How does a small protein grip a surface crowded with carboxylates, which are already well solvated by water? That was the problem posed by this site on a DsrE family protein from Gammaproteobacteria, where aspartates and glutamates lay among a few aromatic and aliphatic side chains. All structures and changes in binding described here were computed, and none was measured.

The target's sequence was: MRLFSLILLLSLSSLSMADTQVDRLLEADDAPVGVVFEIIEDDDDALGWALPKVARLSAQLRKRFPELPIAVVSHGREQFGLLADEAEGLMAPIHDKAQKLRDDDIDLHVCGVHAGWDGYTPEDYPAYVDVSPSGPAQIRDYRNLGFVLIVLQGPDY

The starting design, a helical minibinder of 67 residues, was: QLPPPGTKAWKAKKRRMLVELLASLTPEQKAQYHRAKRAGELREYVYEVLKPRVGPELAFAIADFIV

Predicted starting complex, target first:
Amino acid sequence: MRLFSLILLLSLSSLSMADTQVDRLLEADDAPVGVVFEIIEDDDDALGWALPKVARLSAQLRKRFPELPIAVVSHGREQFGLLADEAEGLMAPIHDKAQKLRDDDIDLHVCGVHAGWDGYTPEDYPAYVDVSPSGPAQIRDYRNLGFVLIVLQGPDY
Amino acid sequence: QLPPPGTKAWKAKKRRMLVELLASLTPEQKAQYHRAKRAGELREYVYEVLKPRVGPELAFAIADFIV
């Protein structure tokens, strides 16, 4: 009975700034050079929502552009969810998703400067995670290569 | 006992206790958590969530530690 209303509600509730950016890329005639997703959150568990969102958006982009280079830079509090010591227990689902992204040839970076502030070194992260010397510098390097930057937004609470 | 403040061990314990708290919240409580964080009222919210679980003295100490 309310199919039109349901479609309208889904359209309004499902779109973020990141979704809108991806839609514009999908409409273009040519692929971008690449896409880099930025995650910078103040919540320690934010990879729980952010990595599935990367996976969904990456799948949309690669359905349109199968060879598209894609990377992720995580440099907020959430980056510590990828510590090797967190691979078991509560963070295991995050590591499983991150490994799947890496298996799909999506580079994963965390910030070495930020890790250092909390006493961690690159050896504290799994081998599948790249510990960049600086998250902001890693973003600038991707942008200098021509990658489109897409900053993820968290859920409305 | 808590590790000395500012050490790697201290920061790791703080992070783990916060993640455990977050994992213990219902979806509604998670939304309340984030609203309290935006309002600058997070320590009070964490205290109120923990108080019925562990009593007022320990709830206050934990809220002060992880927030």

Helix 1 of the binder ran past the target's W117 to D124 stretch and its F80, E86, L90 and M91. Helix 2 met the target's Y157, and both helices reached its acidic loop, D42 to D45.

The first variant swapped R to K at position 15, in helix 1, where the arginine had lain against the target's F80, paired with E86 and hydrogen-bonded to Y120. Predicted affinity was far lower, and no reliable bound arrangement emerged. Since lysine kept the charge, the position probably depended on the flat guanidinium group, which can rest against a ring while donating hydrogen bonds in several directions.

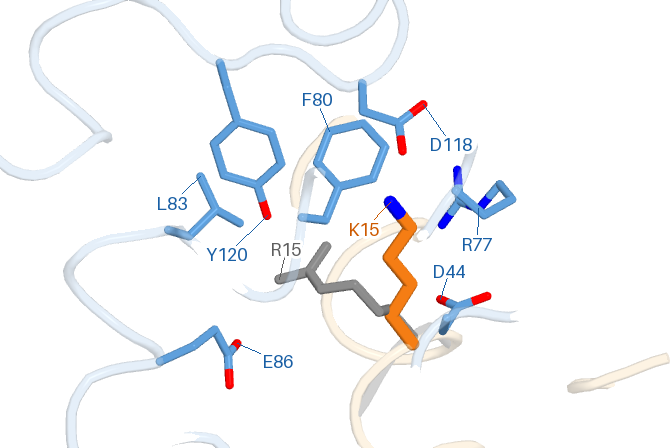
R to K at position 15, overlaid on the earlier pose, with the old side chain gray, the new one orange and target residues, including F80, E86 and Y120, blue. Dashes in these pictures mark polar contacts in a single prediction; the text goes by what most predictions agree on, which may be fewer bonds.

In helix 2, the binder's A31 touched the target's Y157. Swapping A to M at position 31 left predicted affinity essentially unchanged, and alanine stayed. Methionine met the same tyrosine and found no other partner, so its extra length apparently added little.

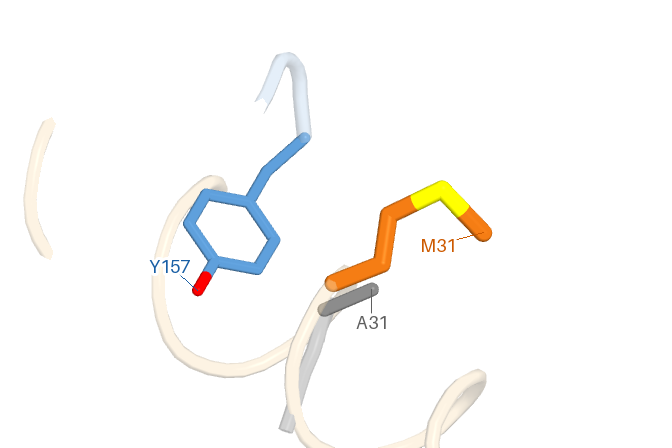
A to M at position 31, beside the target's Y157.

A swap of R to Y at position 38 replaced a helix 2 residue that hydrogen-bonded to the backbone of the target's Y157. It was computed to be strongly unfavorable, and the binder's placement became uncertain. A rigid phenol may have been unable to reach that backbone, and it also removed a positive charge facing an acidic site.

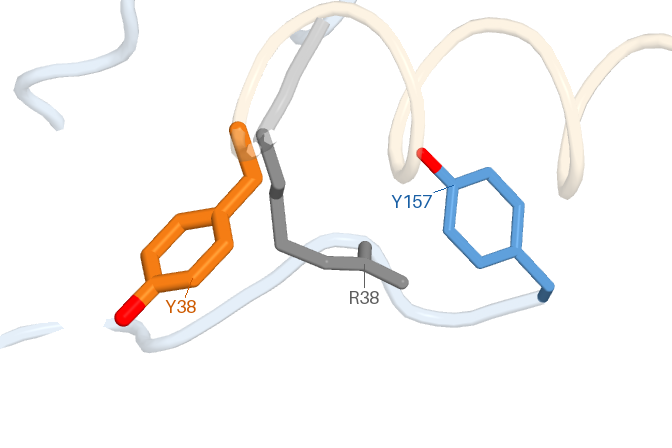
R to Y at position 38, with the target's Y157.

Early in helix 1, K8 rested on the target's G119 and Y120 and formed a salt bridge with D124. With K to Y at position 8, the modelled interface deteriorated sharply. No trustworthy complex remained to inspect, but a neutral ring presumably could not replace the ion pair.

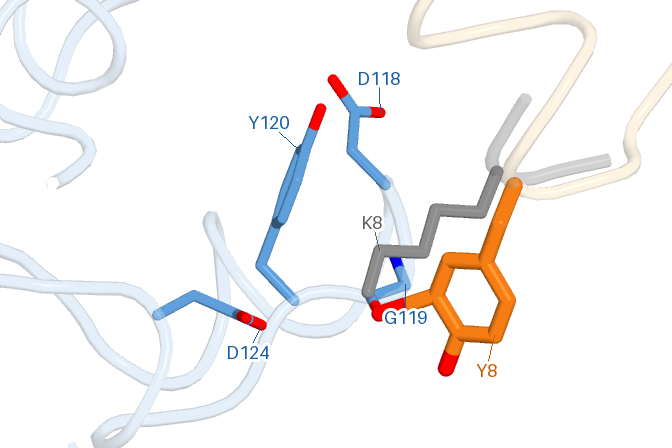
K to Y at position 8, near the target's G119, Y120 and D124.

The swap of R to T at position 16 altered a helix 1 residue that was paired with the target's E86. Predicted affinity was lower. Threonine made no lasting contact, and the binder's R15 lost its own bridge to E86, suggesting that the adjacent arginines engaged the glutamate together.

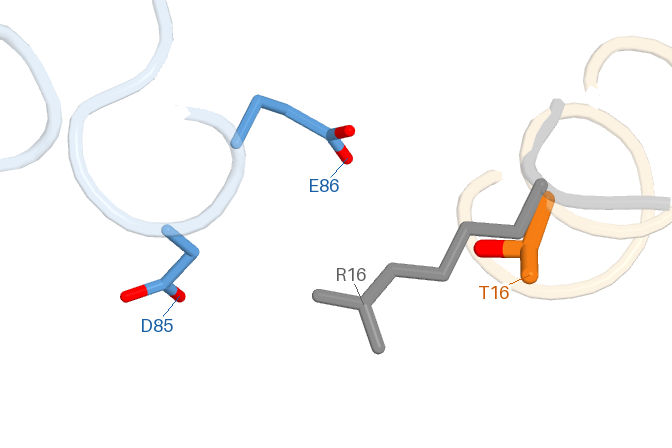
R to T at position 16, with the target's D85 and E86.

One variant combined A to F at position 23 with K to H at position 37. In helix 1, A23 had touched the target's L90; in helix 2, K37 had bridged the target's D42 and D43 and hydrogen-bonded to the D42 backbone. The pair was predicted to be severely damaging, with no dependable binding mode. Phenylalanine might have crowded L90, or the mostly neutral histidine might have released the aspartates, but the effects could not be separated.

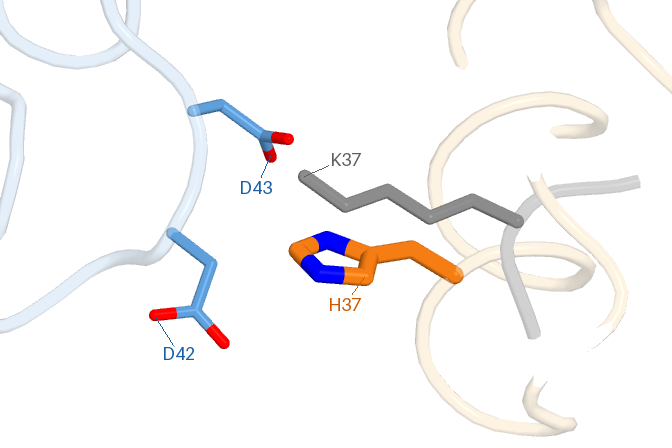
K to H at position 37, with the target's D42 and D43.

The binder's H34, in helix 2, lay against the target's D43 and Y157 and hydrogen-bonded to the aspartate. After a swap of H to Y at position 34, predicted affinity was much lower, and the binder could not be placed with confidence. The larger ring perhaps did not fit where the imidazole had.

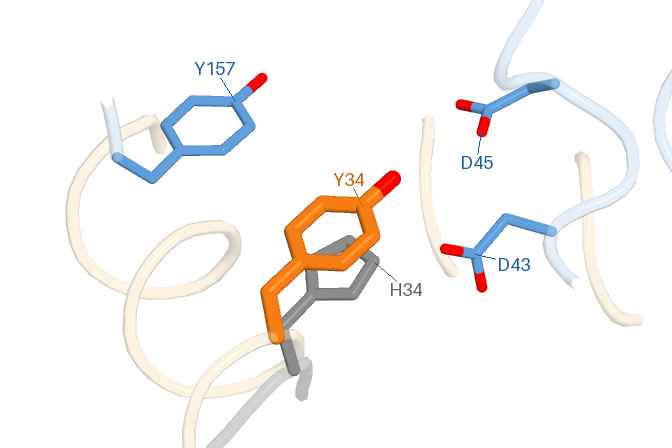
H to Y at position 34, among the target's D43, D45 and Y157.

Another variant joined H to Y at position 34 with A to L at position 31, changing residues that both touched the target's Y157. This was computed to be highly unfavorable and gave no credible bound structure. The swap at 34 alone had sufficed for such a loss, so little could be learned about leucine.

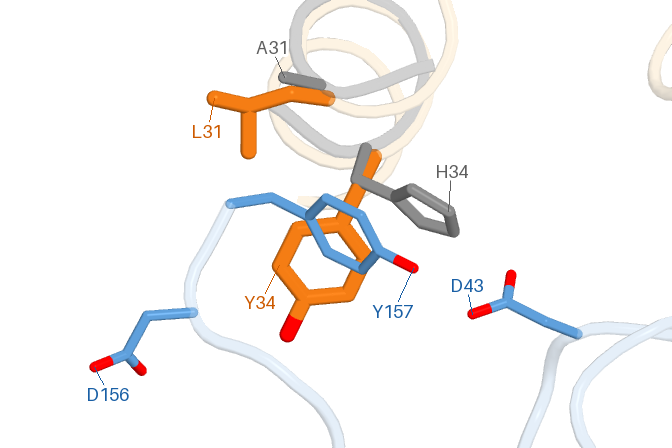
H to Y at position 34 and A to L at position 31, overlaid on the earlier pose with the target's D43, D156 and Y157.

Swapping K to E at position 30 reversed the charge of a helix 2 residue that formed a salt bridge with the target's D45. The modelled interface deteriorated greatly, leaving the geometry unresolved. Repulsion between the new carboxylate and the acidic loop was the likely cause.

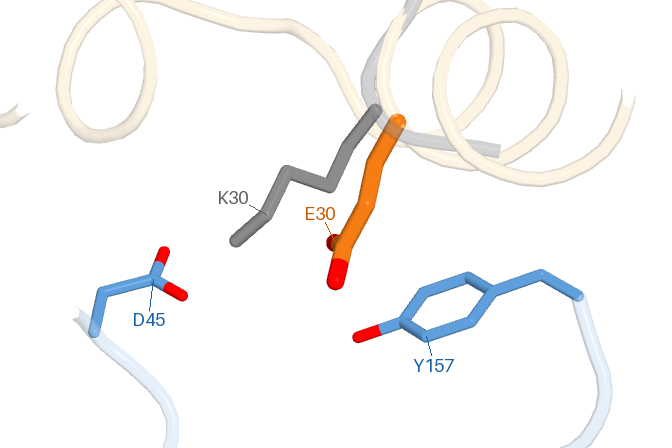
K to E at position 30, overlaid on the earlier pose with the target's D45 and Y157.

With H to N at position 34, a small amide replaced the ring that contacted the target's D43 and Y157. The swap was predicted to be very damaging, and no convincing complex emerged. Asparagine and tyrosine can both donate hydrogen bonds, so histidine's particular shape, or its ability to take up a proton, probably mattered.

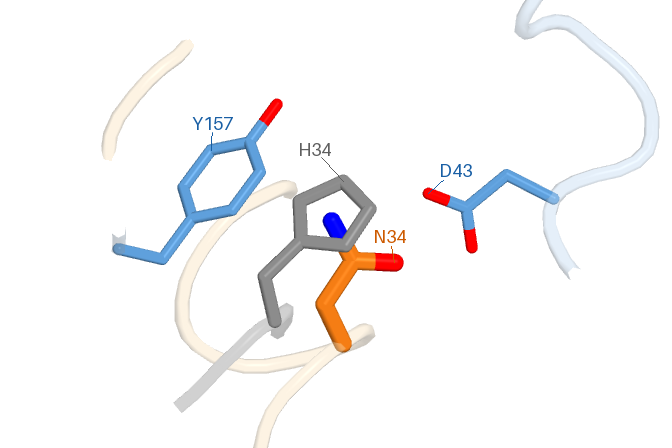
H to N at position 34, with the target's D43 and Y157.

A further variant paired A to M at position 23, which touched the target's L90, with K to V at position 37, which engaged its D42 and D43. Predicted affinity was far lower, with no clear placement of the binder. As in the earlier pair, position 23 grew while position 37 lost its charge, and either could have been responsible.

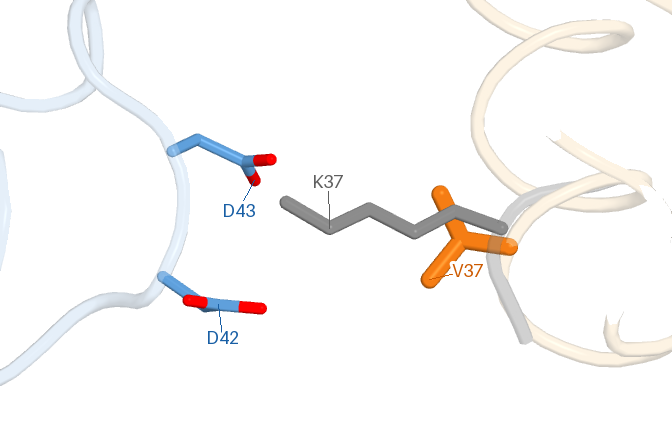
K to V at position 37, overlaid on the earlier pose with the target's D42 and D43.

The starting sequence, still the best design so far, next received P to K at position 5, in a loop, and A to G at position 59, in helix 4. Neither original residue had a stable contact with the target. Predicted affinity was higher, and both swaps were carried forward. The new residues made no stable contact either, leaving the gain unexplained. Added positive charge or altered backbone freedom may have helped, but neither swap was tested alone.

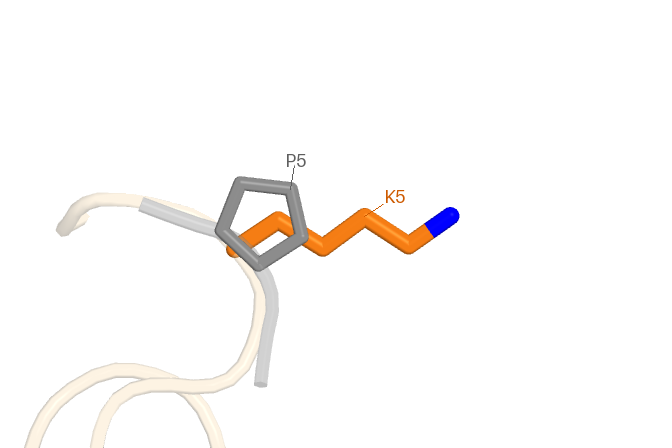
P to K at position 5, with no target residue near enough to show.

In this design, K11 of helix 1 leaned on the target's D118 and hydrogen-bonded to the backbone of W117. A swap of K to R at position 11 was computed to be strongly unfavorable and was dropped. Arginine still touched D118 and formed a salt bridge with it, while the hydrogen bond moved to the D118 backbone. The bond to W117 may have been important, although these contacts hardly accounted for so large a loss.

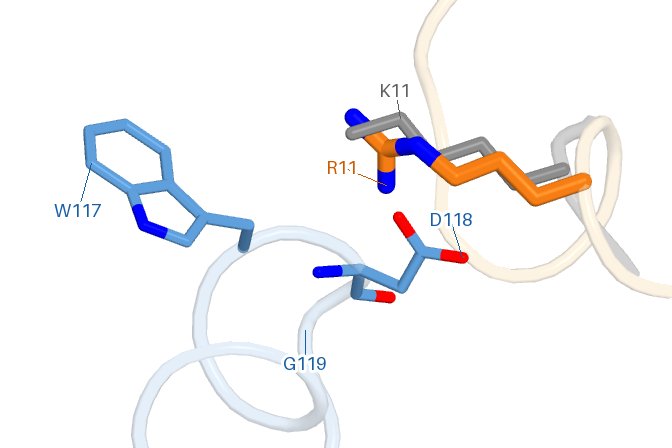
K to R at position 11, with the target's W117, D118 and G119.

Farther along helix 1, L22 lay against the target's D45. With L to K at position 22 the modelled interface improved, and this became the best design so far. Lysine kept the contact and added a salt bridge to D45, while the binder's K30 lost its own. A hydrocarbon stem with a charged tip plausibly suited the carboxylate better than leucine, which offered it no polar partner.

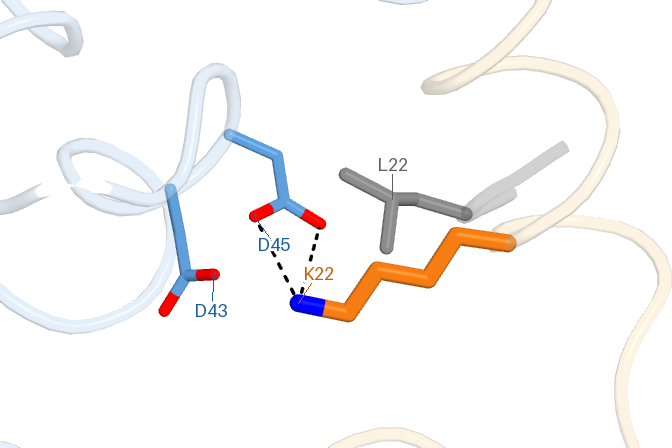
L to K at position 22, with the target's D43 and D45.

A swap of L to R at position 18 changed a helix 1 residue that grazed the target's D44. It was predicted to be advantageous and was kept. Arginine formed a salt bridge with D44, and the binder's V19 took over from R15 in resting against that aspartate. The new ion pair apparently outweighed the nearby positive charge of the target's R77.

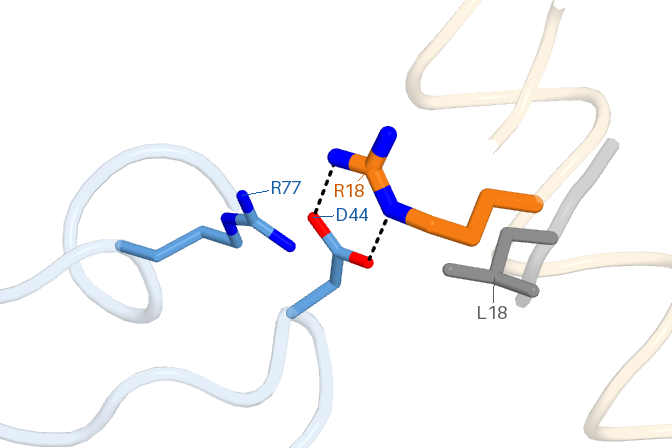
L to R at position 18, with the target's D44 and R77.

On that background, V to L at position 19 was combined with K to Q at position 22, both in helix 1. The valine had touched the target's D44, L90 and M91, and the lysine had paired with D45. Predicted affinity was lower, so neither swap was retained. Leucine contacted D44, D45 and M91 but not L90, and glutamine hydrogen-bonded to D43. Elsewhere on the binder, R15 again touched D44 and K30 regained its bridge to D45, but A23 left L90 and K37 lost its bridge to D43. Extra bulk, lost charge or both may have shifted the helices on the target.

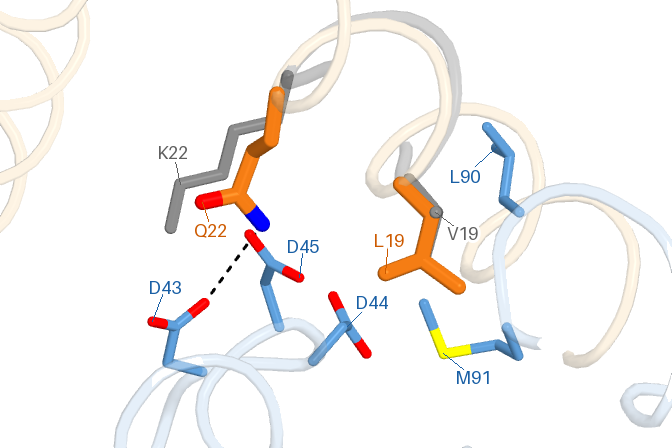
V to L at position 19 and K to Q at position 22, with the target's D43, D44, D45, L90 and M91.

The best design overall thus carried P to K at position 5, L to R at position 18, L to K at position 22 and A to G at position 59. Its predicted affinity was far higher than at the start, and its interface was modelled with confidence.

Its sequence was: QLPPKGTKAWKAKKRRMRVELKASLTPEQKAQYHRAKRAGELREYVYEVLKPRVGPELGFAIADFIV

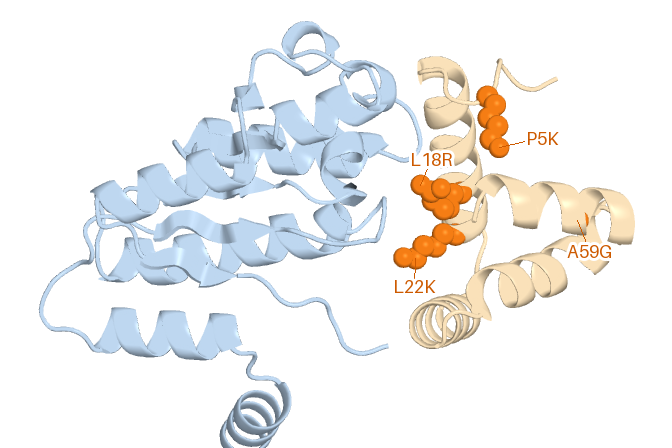
The whole final complex, with the target pale blue, the binder pale orange and the side chains that differ from the start as orange spheres.

The predictions favored a binder that met this target's carboxylates with positive side chains of the appropriate shape. On helix 1, that meant lysine at position 8 for the target's D124, lysine at 11 for W117 and D118, arginines at 15 and 16 for E86, arginine at 18 for D44 and lysine at 22 for D45. On helix 2, it meant lysine at 37 for D42 and D43, although that position was only changed alongside another. Histidine was preferred at 34, beside the target's Y157, and arginine at 38, despite having no lasting contact in the final model. The binder's small V19 and A23 covered the nonpolar patch around the target's L90, and larger residues there appeared only in unfavorable pairs, whereas position 31 tolerated methionine. The predictions argued against an acid facing the aspartate loop, against neutral replacements for the basic contact residues, and against treating lysine and arginine as interchangeable.